The surface that this antibody Fv covered on a bacterial DUF1844 domain-containing protein was made of helices and neighbouring loops, with hydrophobic patches bordered by charged and polar side chains. All structures and binding outcomes described here came from a prediction model, and none was measured.

Target sequence: MNTPNENSPQTGHEKLEASFSMLIMSIASSALMSLGLSPDPHTGKMQPDKNVARFNIDLLAILKEKTKTNLTAEEQDLLTHILQDLQMKFLQMK

Starting design: VH: QVQLVQSGAEVKKPGASVKVSCKASGYTFTNYQINWVRQAPGQGLEWMGEINPFNGYTYYDEKFQGRVTMTRDTSISTAYMELSRLRSDDTAVYYCARSSYFPPPYFVYWGQGTTVTVSS VL: DIQMTQSPSFLSASVGDRVTITCRASQSLYKFLAWYQQKPEKAPKRLIYKASTLESGVPSRFSGSGSGTEFTLTISSLQPEDFATYYCQQHLLSLSTFGQGTKLEIK

Modelled complex:
Amino acid sequence: MNTPNENSPQTGHEKLEASFSMLIMSIASSALMSLGLSPDPHTGKMQPDKNVARFNIDLLAILKEKTKTNLTAEEQDLLTHILQDLQMKFLQMK
Amino acid sequence: QVQLVQSGAEVKKPGASVKVSCKASGYTFTNYQINWVRQAPGQGLEWMGEINPFNGYTYYDEKFQGRVTMTRDTSISTAYMELSRLRSDDTAVYYCARSSYFPPPYFVYWGQGTTVTVSS
Amino acid sequence: DIQMTQSPSFLSASVGDRVTITCRASQSLYKFLAWYQQKPEKAPKRLIYKASTLESGVPSRFSGSGSGTEFTLTISSLQPEDFATYYCQQHLLSLSTFGQGTKLEIK
Repeated sequence: MNTPNENSPQTGHEKLEASFSMLIMSIASSALMSLGLSPDPHTGKMQPDKNVARFNIDLLAILKEKTKTNLTAEEQDLLTHILQDLQMKFLQMK
Repeated sequence: QVQLVQSGAEVKKPGASVKVSCKASGYTFTNYQINWVRQAPGQGLEWMGEINPFNGYTYYDEKFQGRVTMTRDTSISTAYMELSRLRSDDTAVYYCARSSYFPPPYFVYWGQGTTVTVSS
Repeated sequence: DIQMTQSPSFLSASVGDRVTITCRASQSLYKFLAWYQQKPEKAPKRLIYKASTLESGVPSRFSGSGSGTEFTLTISSLQPEDFATYYCQQHLLSLSTFGQGTKLEIK
């Protein structure tokens, strides 16, 4: 006899997919944590570190340069806005 | 349980200032941003700005730049929004709402709203 | 600045109807869009986040779709309790923007 997990609503759950946008957001998340703007969700601790923040922001700048002419309009807009915003937050750090 | 409790209704004259408070409980206050959103009678939601309670940094919508000041007191887990040089069209319900930058920064927890009436 | 435009601004429909509300952004949001329901004299309630993820406790007749610049909220079979105003919202790291709202009136 096979009793399915009754009425467990799994419809509407999005499939986890790797994408360039998710790569951008992953690096952005690391930058936010090191900017002191987002805690580690497992420890609850803020860990500001200006050198690590610059490193992650520089990774996004490198991605922007290396992917020049090879992004969809959506990807280009996201990367440009994310990078500009993180740079502004970095300048306010201290 | 996460809770945001705002200060009571205010009646102000044009040219005055108002300061609305938002007391947070049920979570680590410094780990999440507090946003301020207002709604004039019969109108839509209007985002005013946010504060990061960890470092005190603020980001304001340009419409309110120069008139709004958002602050916090981490010792009592309370955020504040002060709006100066009030006009009659600042009459609205003012909400605080919690967000985070990550996961996606959408507003699940809202305060009950504070009615501010500006009249001569 | 990102502008958010909802359509329609006002909608009148009958119980049982399928209702669709559209939100358009001036710049790509990828999937970082939320939908809210607000009843009179109440704070907004989040229905959907990340364009299509249903908030816990929200009835399955609500669904969201879209990415980039165009997003939809659909109510598959309208109920009397769905009378409300609906807002889309973007919040990409900083600066949030709400759509102007769609008032849904039940005939």

Residues are numbered sequentially along each chain, not by an antibody scheme. At the start, the heavy chain covered the target loop from Gly36 to Pro48 and the target's C-terminal end, while the light chain lay mainly along the target helix running through Glu74 and Lys89. Each variant was made from the current lead, initially the starting design, and compared with it.

## Light-chain T53S

Light-chain Thr53, in CDR-L2, had no lasting contact with the target. T53S, which removed a methyl group, was predicted to be harmless but brought no gain and was not kept. Serine made no lasting contact either. The pose shifted, trading some contacts elsewhere, but the methyl group itself seemed dispensable.

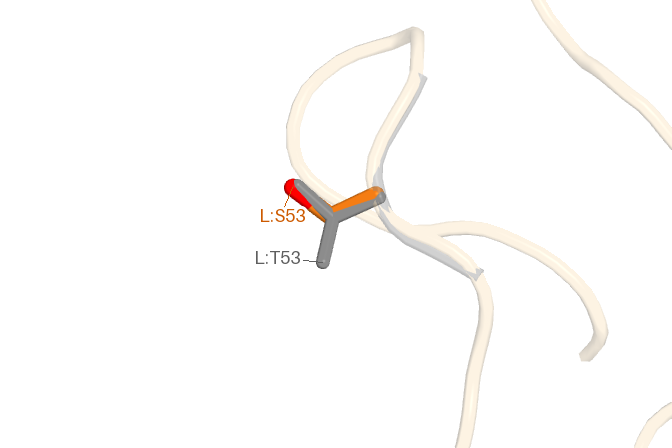
Light-chain T53S, with the old binder laid onto the new pose; close-ups show the old side chain in gray, the new in orange and target residues in blue, though none is near enough here. Here and below, any dashes link polar atoms that lie close in one sampled model; the text counts only contacts that most of the models share.

## Light-chain L93T

L93T replaced a CDR-L3 leucine that rested against target Ile82, Asp85 and Leu86. The mutation was predicted to weaken binding, and leucine stayed. The variant could not be placed reliably on the target, so its contacts were unknown. Threonine was probably too short and polar for this largely hydrophobic patch.

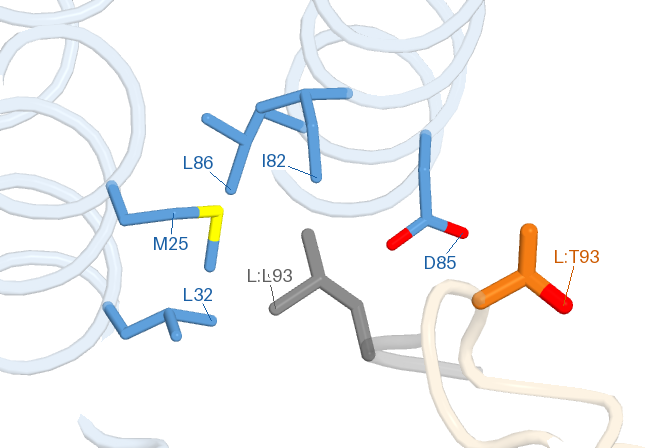
Light-chain L93T laid onto the earlier pose, with target Met25, Leu32, Ile82, Asp85 and Leu86.

## Heavy-chain N31Q

In CDR-H1, Asn31 touched target Pro39 and hydrogen-bonded to the backbone of target Gly44. N31Q kept the amide but added a methylene. It was predicted to be harmful and was dropped. No dependable pose emerged, but because hydrogen bonds are sensitive to distance, the longer side chain may have overshot its partner.

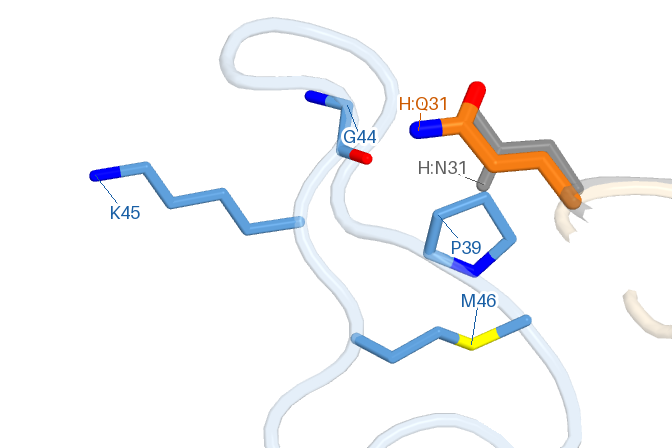
Heavy-chain N31Q laid onto the earlier pose, with target Pro39, Gly44, Lys45 and Met46.

## Heavy-chain N52V

N52V changed a CDR-H2 asparagine that lay against target Leu37. The mutation was predicted to strengthen binding, and this variant became the current lead. Valine touched the same leucine, so the benefit probably came from better-matched chemistry: a nonpolar side chain can cover leucine without the cost of stripping water from an amide.

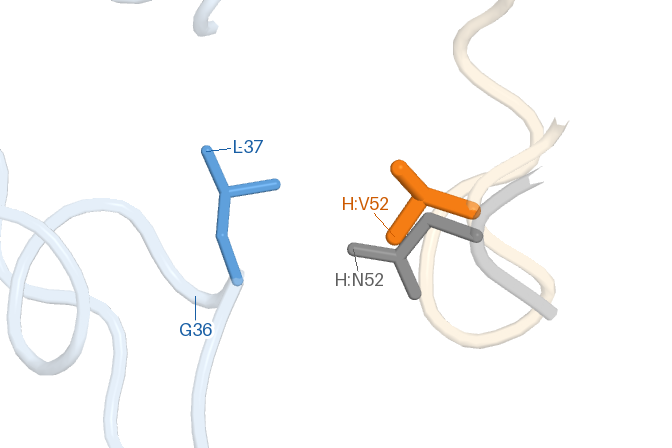
Heavy-chain N52V beside target Gly36 and Leu37.

## Light-chain S28K

In the current lead, Ser28 of CDR-L1 touched target Asp77 and hydrogen-bonded to it through its own backbone. S28K was predicted to diminish binding and was set aside. Lysine still touched the aspartate, but the hydrogen bond disappeared and no salt bridge replaced it. A small residue's close fit apparently mattered more than complementary charge.

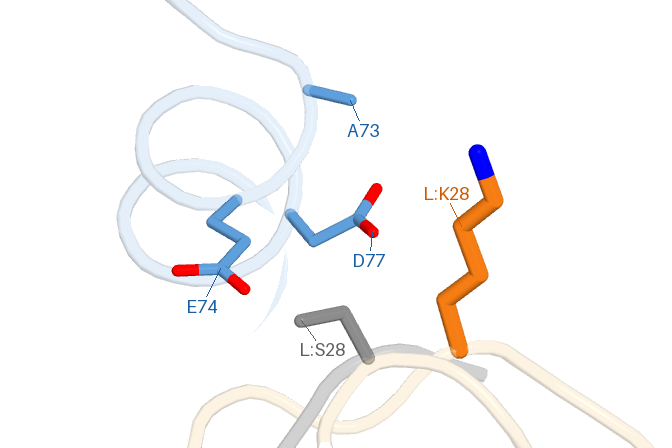
Light-chain S28K near target Ala73, Glu74 and Asp77.

## Light-chain S94R

Ser94 of CDR-L3 hydrogen-bonded to target Asp85 and Lys89. S94R was predicted to destabilize the complex severely, so serine was retained. The variant had no trustworthy pose. Arginine may have been too bulky for a site that suited a hydroxyl, and it would have brought positive charge near the target lysine.

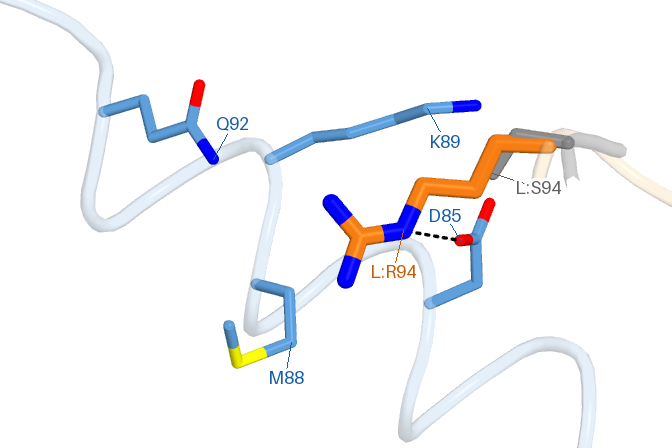
Light-chain S94R with target Asp85, Met88, Lys89 and Gln92.

## Light-chain T53H

T53H put an imidazole ring in place of light-chain Thr53, which now grazed target Glu14. Predicted binding was essentially unchanged, and the current lead stood. Histidine also only brushed the glutamate, while heavy-chain Phe102 gained contact with target Ser29. Together with T53S, this suggested a tolerant position at the rim of the interface.

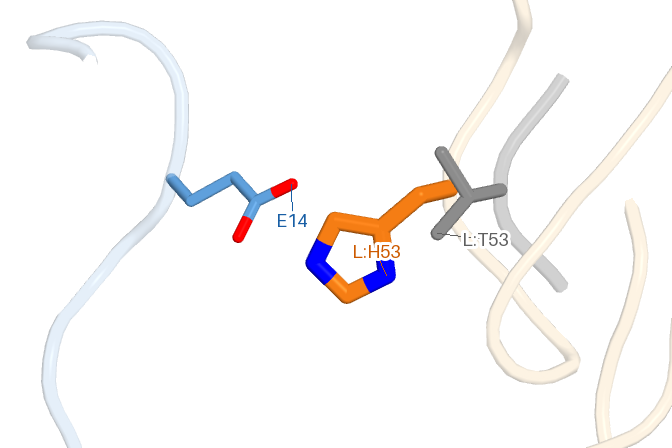
Light-chain T53H near target Glu14.

## Heavy-chain Y57F

Tyr57 of CDR-H2 lay against target Gln92, Met93 and Lys94, hydrogen-bonding to the backbones of the glutamine and lysine. Removing its hydroxyl with Y57F was predicted to be harmless, although the variant was not adopted. Phenylalanine lost those bonds but still touched target Gln92 and Met93. The ring probably supplied most of the value, since exposed hydrogen bonds compete with water.

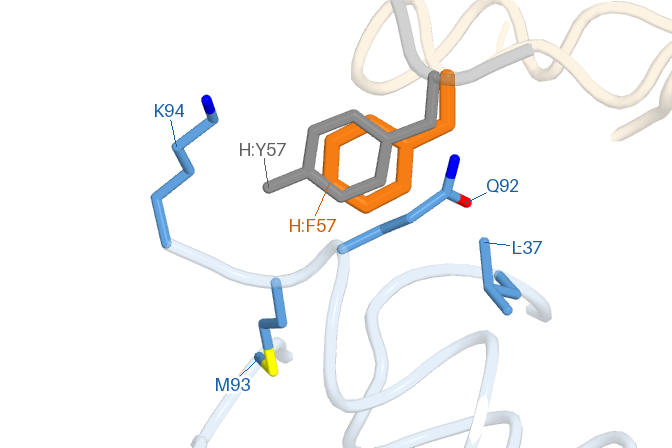
Heavy-chain Y57F with target Leu37, Gln92, Met93 and Lys94.

## Heavy-chain F54S

F54S removed a CDR-H2 ring that covered target Gly36, Met46 and Pro48. It was predicted to weaken binding and was discarded. Of these residues, serine reached only the methionine. This target loop seemed to need a broad nonpolar partner, which a small polar residue could not provide.

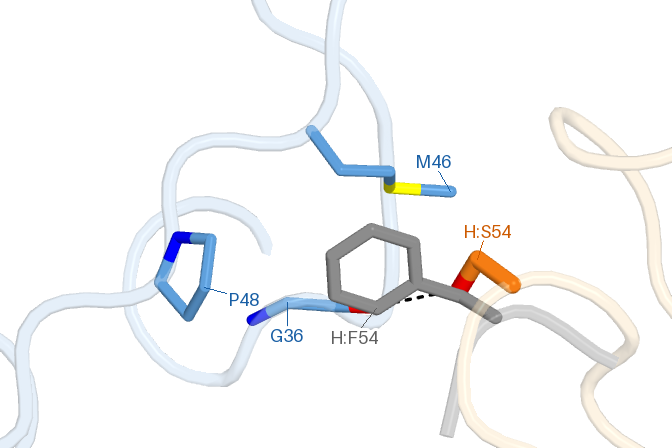
Heavy-chain F54S against target Gly36, Met46 and Pro48.

## Light-chain L92T

Leu92 of CDR-L3 sat against target Leu78 and His81. L92T was predicted to be harmful, leaving the current lead in place. Threonine only skimmed target His81 and Asp85, and the pose shifted. Heavy-chain Glu50 gained a salt bridge to target Lys89, but light-chain Ser94 lost its hydrogen bond to that lysine. Leucine's nonpolar bulk had probably helped seat the light chain on the helix.

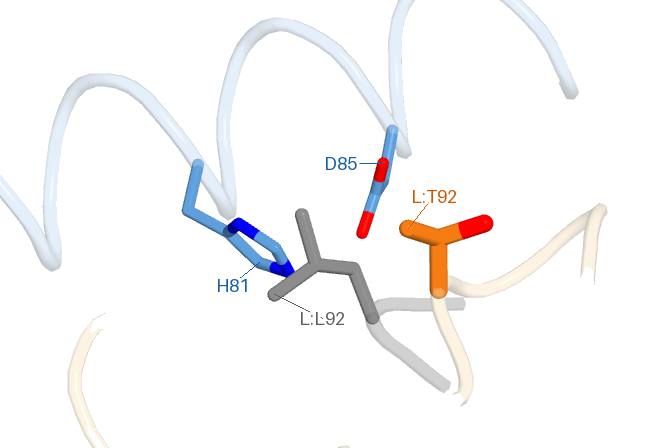
Light-chain L92T with target His81 and Asp85, the old binder laid onto the new pose.

## Heavy-chain F107R

F107R introduced a positive charge in CDR-H3, where Phe107 had no persistent target contact. It was predicted to boost binding and joined N52V in the current lead. Arginine lay against target Gln10, and new hydrogen bonds linked the backbone of heavy-chain Val2 to target Glu6, and heavy-chain Gly26 and Arg98 to target Asn7. The long polar side chain may have helped draw in the target's polar, somewhat acidic N-terminal segment.

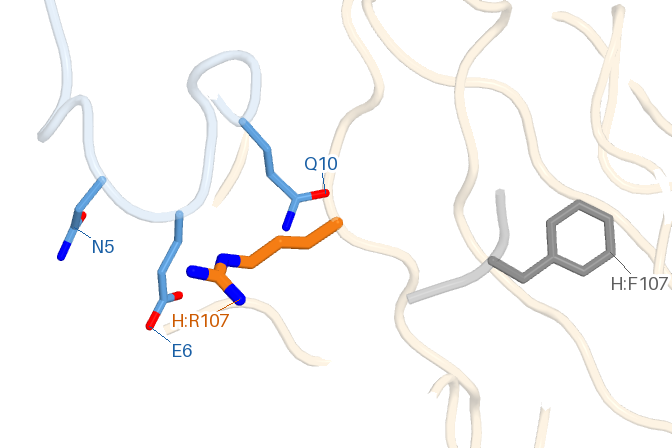
Heavy-chain F107R with target Asn5, Glu6 and Gln10, the old binder laid onto the new pose.

## Heavy-chain Y101E

Tyr101 of CDR-H3 touched target Leu32, Leu37 and Lys89. Y101E was predicted to diminish binding and was not kept. Glutamate found no steady partner, not even the lysine. Replacing an aromatic ring with a carboxylate probably sacrificed useful packing against the leucines.

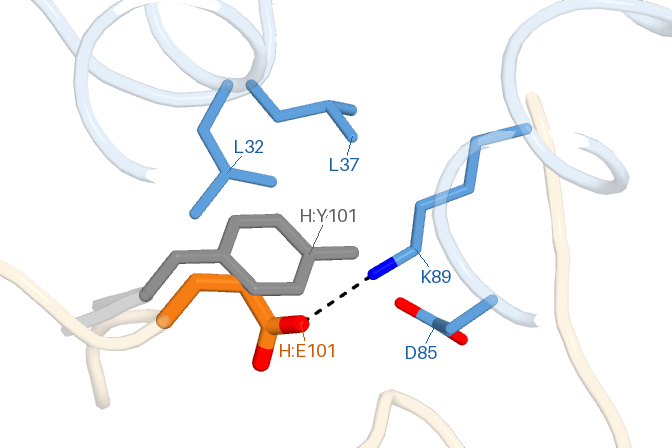
Heavy-chain Y101E with target Leu32, Leu37, Asp85 and Lys89.

## Heavy-chain P105Q

P105Q replaced a CDR-H3 proline whose backbone hydrogen-bonded to the backbone of target Gln10. The predicted effect was neutral, and proline stayed. Glutamine preserved that bond, while other hydrogen bonds came and went elsewhere. The tolerance made sense for a contact made by main-chain atoms.

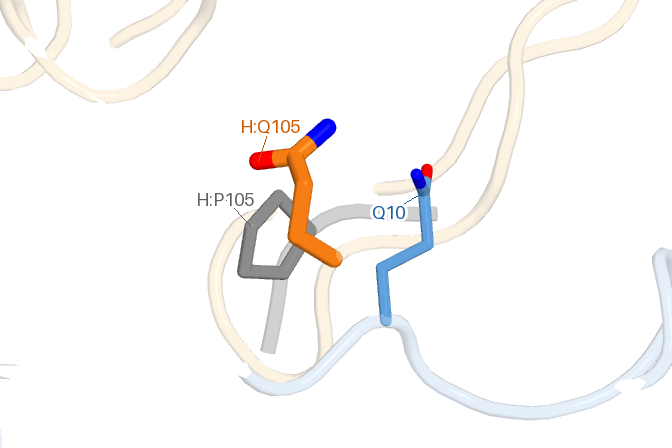
Heavy-chain P105Q beside target Gln10.

## Light-chain L93F

Light-chain Leu93 now touched target Ile82 and Asp85. L93F was predicted to stabilize the complex and was carried forward. Phenylalanine kept both contacts and added target His81, although light-chain Gln27 lost its hydrogen bond to that histidine and light-chain Leu92 left target Leu78. Read alongside L93T, this suggested that the site rewarded a larger hydrophobic surface.

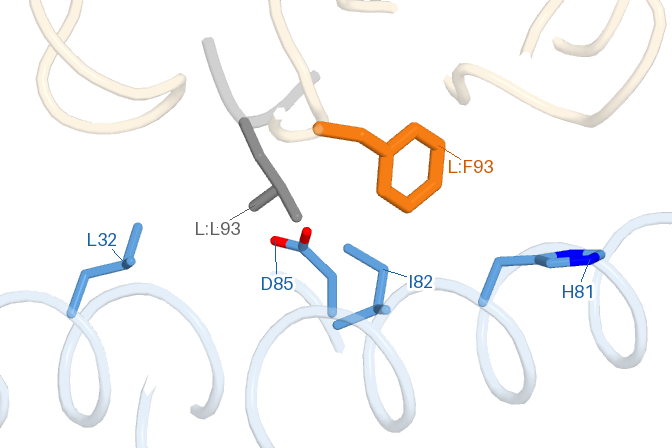
Light-chain L93F with target Leu32, His81, Ile82 and Asp85.

## Heavy-chain P104F

Pro104 of CDR-H3 touched target Pro9. P104F, which exchanged a backbone constraint for an aromatic ring, was predicted to be helpful and entered the current lead. Phenylalanine retained that contact and reached target Met33 and Pro41, while heavy-chain Pro103 met target Leu32. The ring probably bridged nonpolar surfaces that proline was too compact to span.

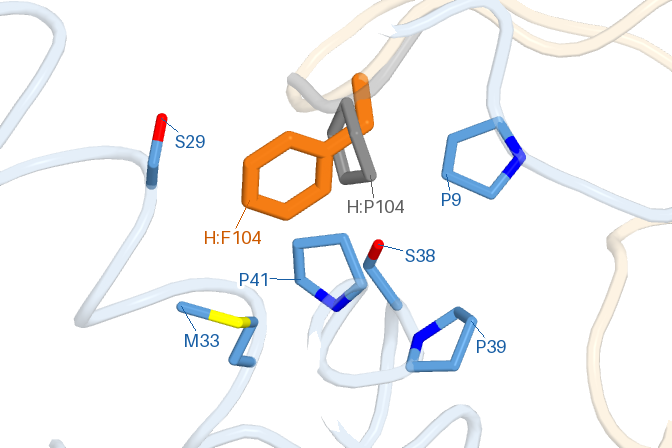
Heavy-chain P104F with target Pro9, Ser29, Met33, Ser38, Pro39 and Pro41.

## Heavy-chain R107W

Heavy-chain Arg107 lay against target Glu6 and Gln10. R107W was predicted to weaken binding greatly and was rejected. Tryptophan made no lasting contact, and the pose shifted. Heavy-chain Tyr101 regained its earlier contacts, but heavy-chain Val2, Tyr32 and Arg98 lost hydrogen bonds to target Glu6 or Asn7. Like the original phenylalanine, tryptophan seemed poorly suited to holding this polar segment.

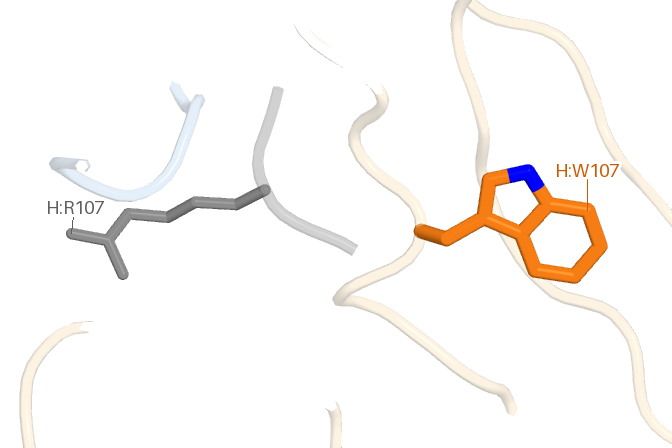
Heavy-chain R107W, with the old binder laid onto the new pose and no target residue near enough to draw.

## What the predictions favored

The best design combined heavy-chain N52V/P104F/F107R with light-chain L93F. It was predicted to bind far better than the starting design, with a confidently modelled interface.

Final design: VH: QVQLVQSGAEVKKPGASVKVSCKASGYTFTNYQINWVRQAPGQGLEWMGEIVPFNGYTYYDEKFQGRVTMTRDTSISTAYMELSRLRSDDTAVYYCARSSYFPFPYRVYWGQGTTVTVSS VL: DIQMTQSPSFLSASVGDRVTITCRASQSLYKFLAWYQQKPEKAPKRLIYKASTLESGVPSRFSGSGSGTEFTLTISSLQPEDFATYYCQQHLFSLSTFGQGTKLEIK

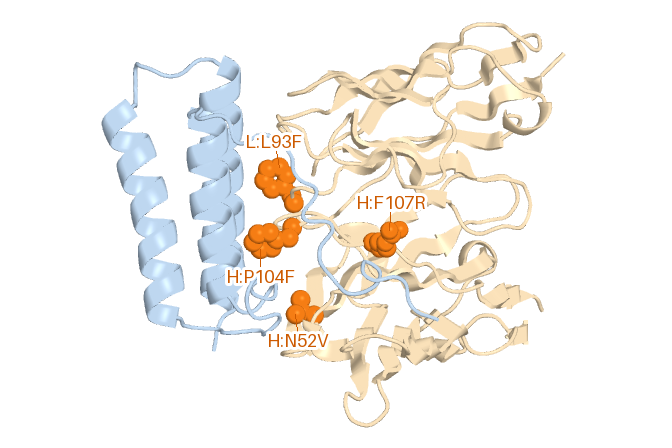
The final complex, with the target in pale blue, the binder in pale orange and the mutated side chains as orange spheres.

The predictions favored nonpolar side chains over the target's hydrophobic patches: heavy-chain Val52, Phe54 and Phe104 around the central loop, and light-chain Leu92 and Phe93 on the helix bearing target Ile82. Heavy-chain Tyr101 was preferred to glutamate, although it had no steady contact in the final model.

Polar sites appeared to need a particular fit. The predictions favored serine at light-chain positions 28 and 94, asparagine at heavy-chain 31, and arginine at heavy-chain 107, facing the target's N-terminal segment. Light-chain 53 and heavy-chain 57 and 105 tolerated the mutations tried.

On this computed evidence, the changes to avoid were small or charged replacements for hydrophobic contacts, longer side chains at the compact polar sites, and above all arginine at light-chain 94 or tryptophan at heavy-chain 107.